The surface that the binder covered was a patch of strands and adjoining loops, with a helix at its margin, on a bacterial phosphatidylethanolamine N-methyltransferase/phosphatidyl-N-methylethanolamine N-methyltransferase. The binder was an 80-residue minibinder.

Target sequence, possibly a single domain of the enzyme: MDNNSIRGAYKRYAPVYDWVFGLVFRNGRRTALKTLEYEPGDQILEVGVGTGLSLPEFPSYTHITGIDLSQDMLDRAQKRVEKHGLTNTDLYCMDAMELDFPDNSFDKLIVLYVLSVVPDPYKLMKEIRRVAKPGADVIFVNHFAKENPLIRKFESSLSKYAAPLGFQPDFPMEPVLENVGMDVKTIKPVNLFGYWTMLHGKYLDEQ

Starting binder sequence: MDELRGRRILSLTLTAQPPPPKPKRRLYRLELTIIYQDPGSDEPQVQRYSRWAEQEEGKPLDIERSAAAQDLIAQARALL

Modelled complex:
Amino acid sequence: MDNNSIRGAYKRYAPVYDWVFGLVFRNGRRTALKTLEYEPGDQILEVGVGTGLSLPEFPSYTHITGIDLSQDMLDRAQKRVEKHGLTNTDLYCMDAMELDFPDNSFDKLIVLYVLSVVPDPYKLMKEIRRVAKPGADVIFVNHFAKENPLIRKFESSLSKYAAPLGFQPDFPMEPVLENVGMDVKTIKPVNLFGYWTMLHGKYLDEQ
Amino acid sequence: MDELRGRRILSLTLTAQPPPPKPKRRLYRLELTIIYQDPGSDEPQVQRYSRWAEQEEGKPLDIERSAAAQDLIAQARALL
């Protein structure tokens, strides 16, 4: 399956996307946002902001930068920003594998449901670390391959059907734990009886 | 009475950091710093606000008149 199938699915389903995926992914999103301890003036990056379901849930005393590759999604997110009167939110169309921000820009970074849908999740993770300030909080919420051998075999079999839907059910968690250079604080099951995982960590001071 | 409106501004400073050396989009950081006093207190307080702003190609950087700067100023006024 090619990238055109994934982009086509996003465009055709953008109006329905909030309703369907908002219901399924709500617990993971809310758990991620509740895990962070916000301070006034925090600069927060949300990668893969989509239609902006998270944006009204951030404290008004923080500053949110939301990015997504899809302008159609961002147009809907911008309507949500206007509907809720959010003055603390800026949205940009941007490839997360090539972030247009300086090193050490953000106090908190939130990556929801993105690692399994990008072409190079290691490049994405490197960019996230680059723009994070020393000591920044980072949260990933993603489906990761399960350690049970039978479930792993099942998930590997599903990978060939998942690409048109933008989902990779066999993406492993170990590269995130080992290659990001973060001090992992919390690993928590979320959504659909814990089929998804939230990872919360802090980047170390030596970038 | 609105006690938030009783605050007294001691200083209001707007600064911009230059764009990064990778000028694909030319984002720069605006920072507004307010030094003020709460009603009934002589202790200075410091509040900072910041936003990313985009410098349009070929245009001079006009910090004071940018939409981002006006939004920061509006947030500061709501504090006071």

All structures and binding effects described here were computed, and none was measured. Each trial applied mutations to the best design so far and ranked the variant against it.

Trial 1 made K24->R in a binder loop. The starting design could not be placed reliably on the target, so K24 had no assignable partners. The variant showed poorer predicted binding and was dropped. Its placement was also uncertain, leaving no contacts to explain why one positive side chain fared worse than another.

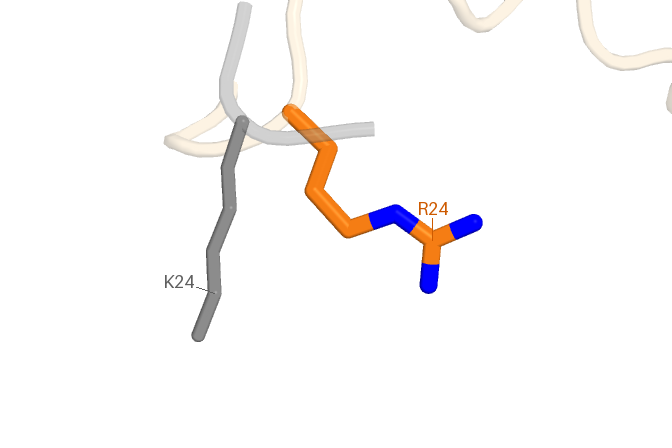
K24->R with the old binder laid onto the new pose, the old side chain gray and the new one orange; target residues, blue in close-ups, are too distant to be drawn here. The close-ups each come from a single predicted structure, whose polar contacts are dashed; the text goes by what most predictions agree on, which may be fewer bonds.

Trial 2 made L27->W/R29->D in the binder's second strand, again with no known contacts for the old residues. This binder was a weaker predicted hit than the starting design, which was retained. It had no dependable pose either, so the effects of the larger ring and the reversed charge could not be traced.

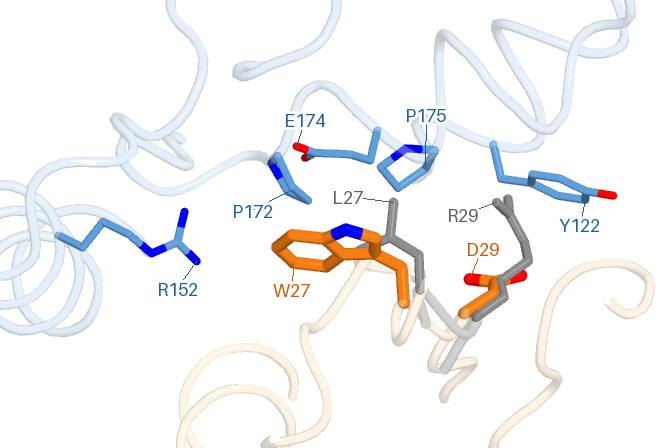
L27->W/R29->D near target Y122, R152 and E174, with the old binder laid onto the new pose.

Trial 3 made P18->F/P23->A, replacing two binder loop prolines whose partners were likewise undefined. The predicted effect was to improve binding, and both mutations were carried forward. The binder now took a defined position, with F18 grazing target P102 and A23 resting on target D100. Proline restricts the backbone, so the replacements may have let the loop fit the target, though neither was tested alone.

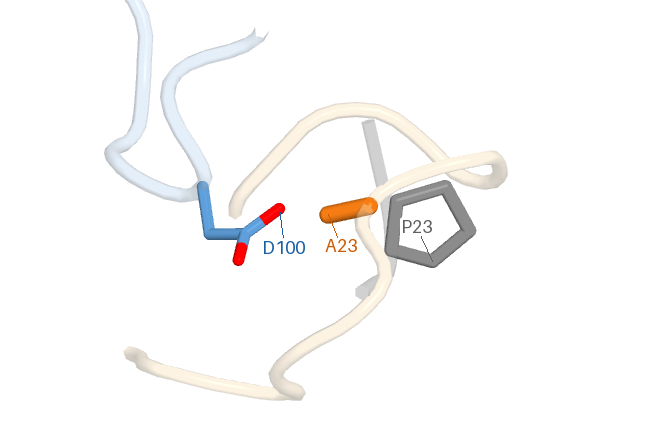
P23->A beside target D100, with the old binder laid onto the new pose.

Trial 4 made Q17->V/A23->K/R25->N/L27->F. Binder Q17 had lain against target P102 and hydrogen-bonded to the backbone of D103. Binder A23 and R25 had touched target D100, R25 also through a backbone hydrogen bond, and binder L27 had sat on target Y92 and F101. With these mutations applied, predicted binding went down sharply, and they were discarded. No reliable pose remained. Valine cannot supply glutamine's side-chain hydrogen bond, but any of the four changes could have contributed.

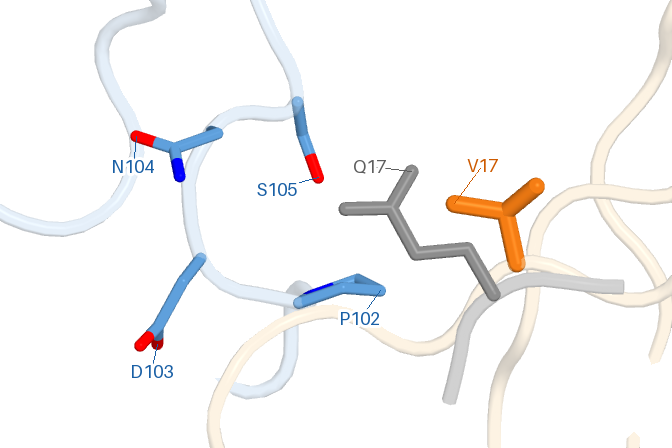
Q17->V near target P102, D103, N104 and S105, with the variant laid onto the earlier design's pose.

Trial 5 made F18->K/R25->W/L27->F/W52->V. Binder F18, R25 and L27 had the contacts already described, while W52, in the third strand, had hydrogen-bonded to target T65 and covered D90, Y92, F101, P102 and F106. Once the mutations were introduced, the modelled interaction weakened greatly, and the set was rejected. The variant could not be placed with confidence. Valine may have been too small for that largely aromatic patch, although L27->F was also a suspect, having appeared in the previous trial too.

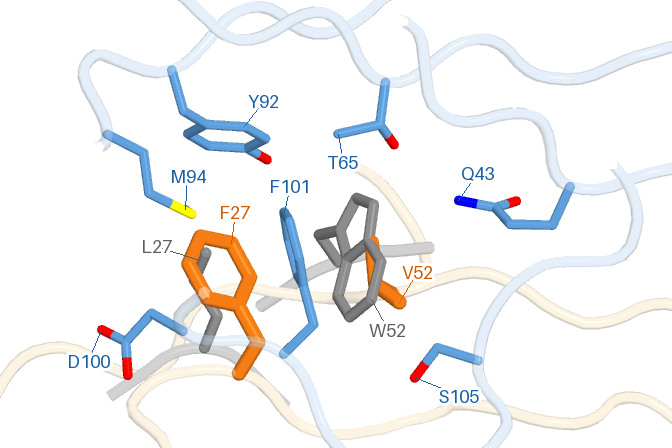
W52->V and L27->F among target Q43, T65, Y92, D100 and F101.

Trial 6 made P20->M/K24->H in the binder loop. P20 had leaned on target R130, and K24 had formed a salt bridge with target E98 and a backbone hydrogen bond to target D100. This binder was predicted to be a weaker hit than the best design so far and was set aside. Its pose was uncertain. Histidine is mostly uncharged, so loss of the salt bridge was one possible cause.

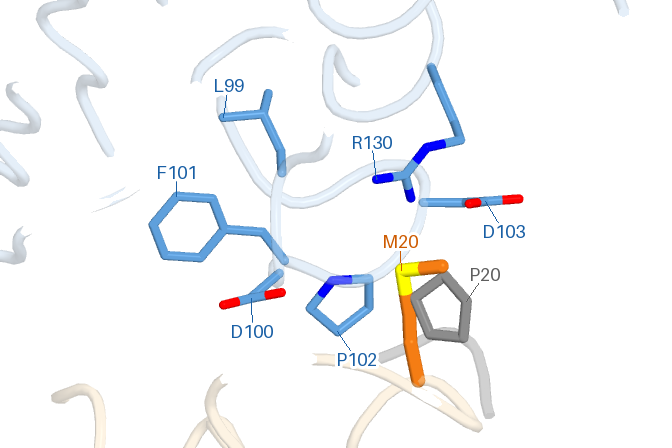
P20->M near target D100, F101, P102 and R130.

Trial 7 made P20->E/R29->S. Binder P20 had touched target R130, and binder R29 had hydrogen-bonded to target Q43. The computed effect was to reduce binding, so neither mutation stayed. No trustworthy pose emerged, and thus no evidence that the glutamate paired with target R130. Serine may have been too short to stand in for arginine.

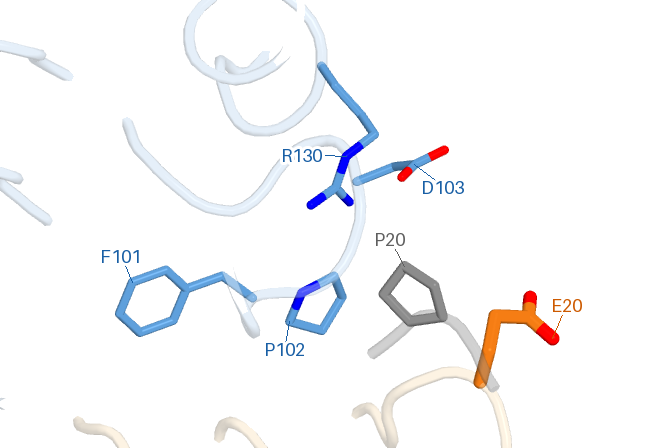
P20->E near target F101, P102, D103 and R130.

Trial 8 made P20->W alone, at the same contact with target R130. With this mutation applied, predicted binding stayed about flat, and proline was kept. The tryptophan lay against target R130 and also reached D103. The position apparently had room for a large side chain, but the added contact brought no evident benefit.

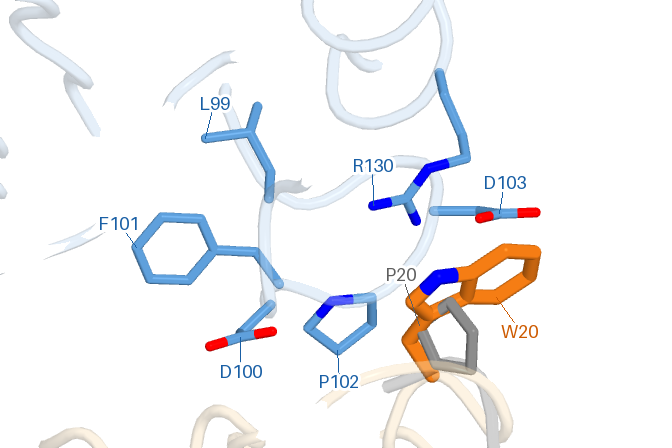
P20->W near target D100, P102, D103 and R130.

Trial 9 made W52->F, changing the binder residue that had hydrogen-bonded to target T65 and spanned D90, Y92, F101, P102 and F106. Once it was introduced, the predicted interaction strengthened greatly, and the variant became the best design so far. F52 stayed on target F101, P102 and F106, left T65, D90 and Y92, and met Q43 and S105. Binder P20 moved from target R130 onto D100 and F101, binder R29 traded its bond to target Q43 for contact with P102, and binder K24 lost its salt bridge. The smaller, wholly nonpolar ring probably seated better and let the surrounding interface settle, outweighing the lost polar contacts.

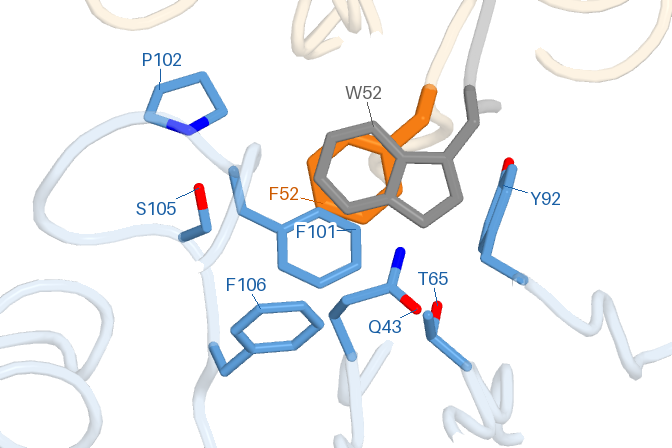
W52->F among target Q43, T65, Y92, F101, P102, S105 and F106.

Trial 10 made R29->V/E54->Q. Binder R29 had lain along target P102 and S105 and hydrogen-bonded to the S105 backbone, near the like charge of K133. Binder E54 had only brushed target Y92. The resulting binder was a weaker predicted hit and was not kept. V29 reached only target P102, and Q54 made no lasting contact. Binder P20 slid back to target R130 and binder Q47 lost its bond to the target P40 backbone, although binder R25 gained one to the target C93 backbone. Arginine's reach may have been worth more than relief from charge repulsion.

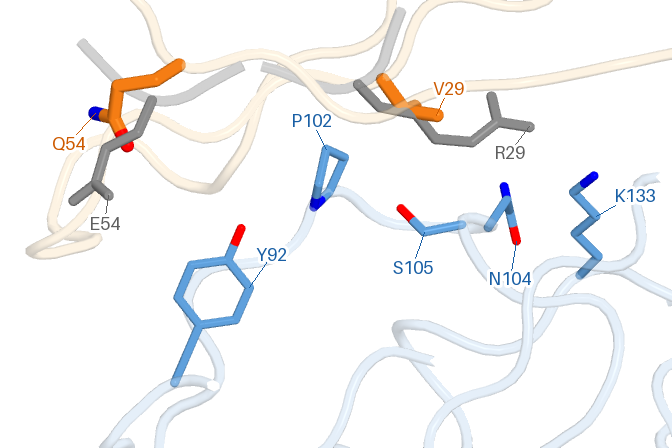
R29->V/E54->Q with target Y92, P102, S105 and K133.

Trial 11 made R51->F in the third strand, where the arginine had rested on target H63 and hydrogen-bonded to it. The variant showed poorer predicted binding, so R51 stayed. F51 found no steady partner. Binder R29, Q47 and Y49 lost interactions with target S105, P40 and G41, respectively, while binder residues 66 to 68 picked up target D90 and N88. The arginine seemed to help hold this strand in place in a way that a nonpolar ring could not.

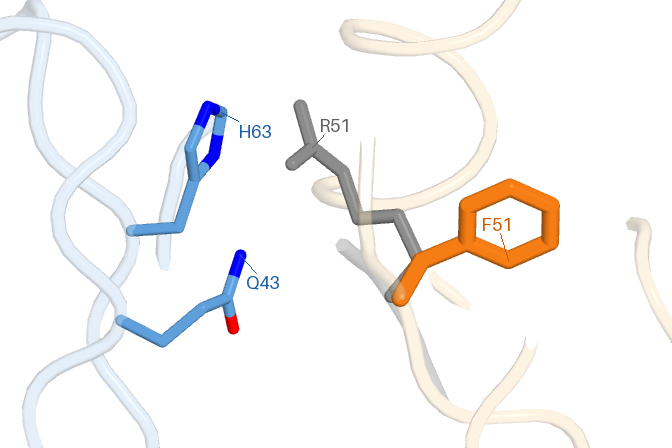
R51->F beside target Q43 and H63.

Trial 12 made L4->V/T15->E/F18->L/Q75->L. Of these binder residues, only F18 had reached the target, lightly touching P102. The predicted effect was to improve binding, and all four mutations were carried forward. L18 made the same glancing contact, while V4 in a loop, E15 in the first strand and L75 in the helix had no steady partners. The contacts did not explain the gain, and no single mutation could be credited.

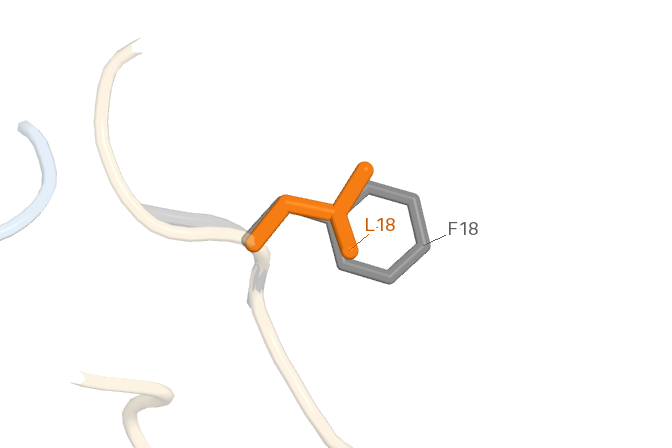
F18->L, with no target residue near enough to be drawn.

Trial 13 made P20->K/Q47->M. Binder P20 had sat on target D100, F101 and P102, and binder Q47 had touched target P40 and hydrogen-bonded to its backbone. With the pair applied, computed binding stayed roughly level, and it was not adopted. K20 formed a salt bridge with target E127 and a hydrogen bond to the L99 backbone, but lay against the positive R130. M47 had no stable contact, and binder R29 came off target P102. Gains and losses may have cancelled.

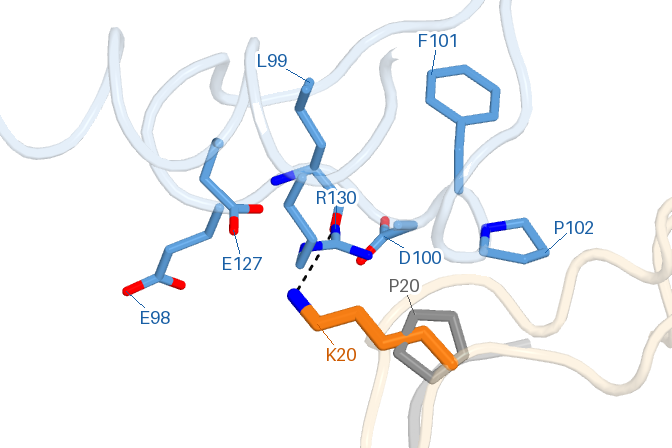
P20->K near target L99, D100, E127 and R130.

Trial 14 made A23->R/R29->Y. Binder A23 had rested on target D100, and binder R29 on target P102 and S105. Once these were introduced, the modelled interaction weakened severely, and both were discarded. R23 kept target D100, bonded to the L99 backbone and paired with E127, close to the like charge of R130. Y29 kept target P102 and hydrogen-bonded to K133, but left S105. Binder P20 shifted from target D100, F101 and P102 to R130. The new polar contacts may have come at the cost of the loop's seating.

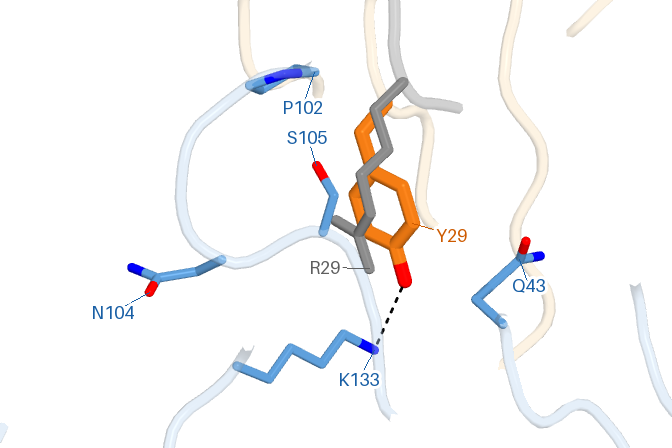
R29->Y among target Q43, P102, S105 and K133.

Trial 15 made P20->W/K24->N. Binder P20 had covered target D100 through P102, and binder K24 had held target D100 through a backbone hydrogen bond. The variant showed essentially unchanged predicted binding and was not taken up. W20 again lay on target D103 and R130, N24 preserved the backbone bond, and binder R29 lost contact with target P102. Lysine was probably dispensable here because position 24 now acted through its main chain.

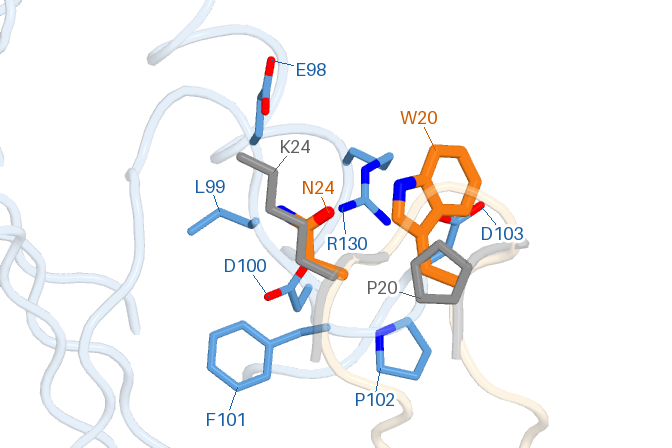
P20->W/K24->N near target E98, D100, D103 and R130.

Trial 16 made A16->R/S50->N. Binder A16 had no steady target contact, whereas binder S50 had hydrogen-bonded to target Q43 through both backbone and side chain. This binder was a far weaker predicted hit than the best design so far and was rejected. R16 found no partner, N50 touched target Q43 without hydrogen bonding, and binder L27 came off target D100. Asparagine may have been too large for the close pairing that serine allowed, though an indirect effect of R16 could not be excluded.

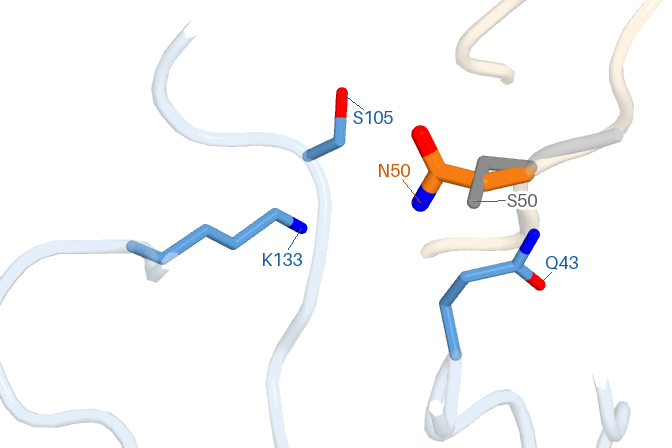
S50->N with target Q43, S105 and K133.

Trial 17 made R25->Y/E31->Y. Binder R25 had lain on target Y92 and D100, with a backbone hydrogen bond to the latter, and binder E31 had formed a salt bridge with target K133. The predicted effect was to reduce binding greatly, and neither mutation was kept. The variant had no reliable placement. Neutral tyrosine cannot reproduce the salt bridge, which was a plausible cause, but the change at position 25 could have mattered as much.

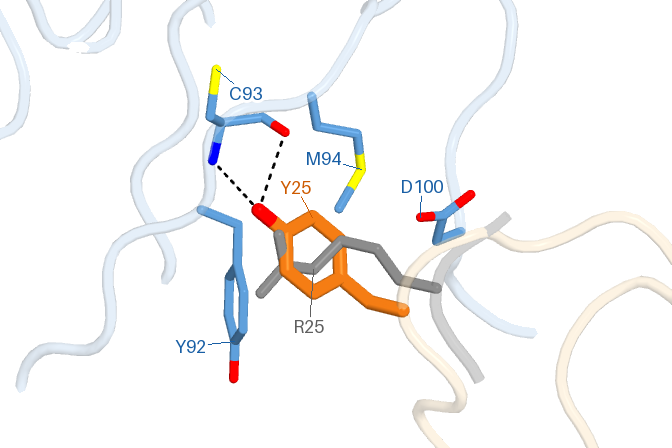
R25->Y beside target Y92, C93, M94 and D100.

The best design overall was the one from trial 12, which differed from the start by L4->V/T15->E/P18->L/P23->A/W52->F/Q75->L. It ranked far above the start in predicted binding, and its interface was modelled with confidence.

Final binder sequence: MDEVRGRRILSLTLEAQLPPPKAKRRLYRLELTIIYQDPGSDEPQVQRYSRFAEQEEGKPLDIERSAAAQDLIALARALL

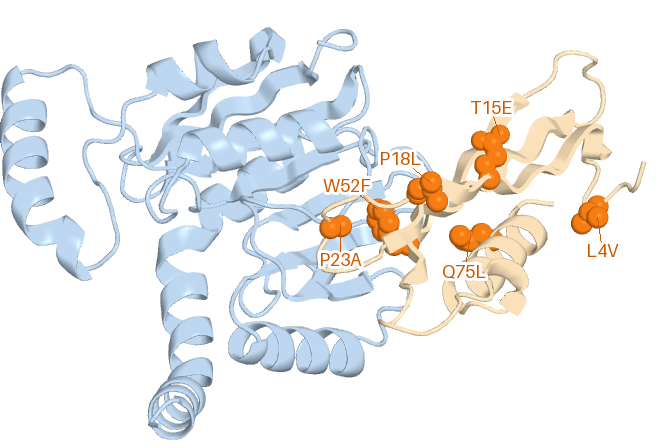
The whole final complex, with the target pale blue, the binder pale orange and the side chains that differ from the start shown as orange spheres.

The predictions favored a compact aromatic ring at binder position 52, set against target F101, P102 and F106. Phenylalanine in place of tryptophan was the only gain traced to a single mutation. Nearby, binder L27 covered target Y92, D100 and F101, and every variant with an aromatic residue there ranked lower, though always alongside other changes.

Around that center, the predictions favored polar side chains of suitable length: a small serine at binder position 50 for target Q43, arginine at 51 for target H63, a long arginine at 29 along target P102 and S105, and glutamate at 31 opposite target K133. They also favored keeping binder Q17 by target P102 and D103, and binder R25 on target Y92 and D100. Of these, only position 51 was tested alone.

In the binder loop, the favored designs had nonpolar residues other than proline at 18 and 23, a small one at 23, and backbone hydrogen bonds from 24 and 25 to target D100. Position 20 accepted tryptophan, or lysine in a paired change, without benefit. The predictions argued against replacing binder R25, R29, E31 or R51 with aromatic rings, enlarging S50, or shrinking position 52 to valine, and new salt bridges to target E127 came with no net gain when existing contacts were lost.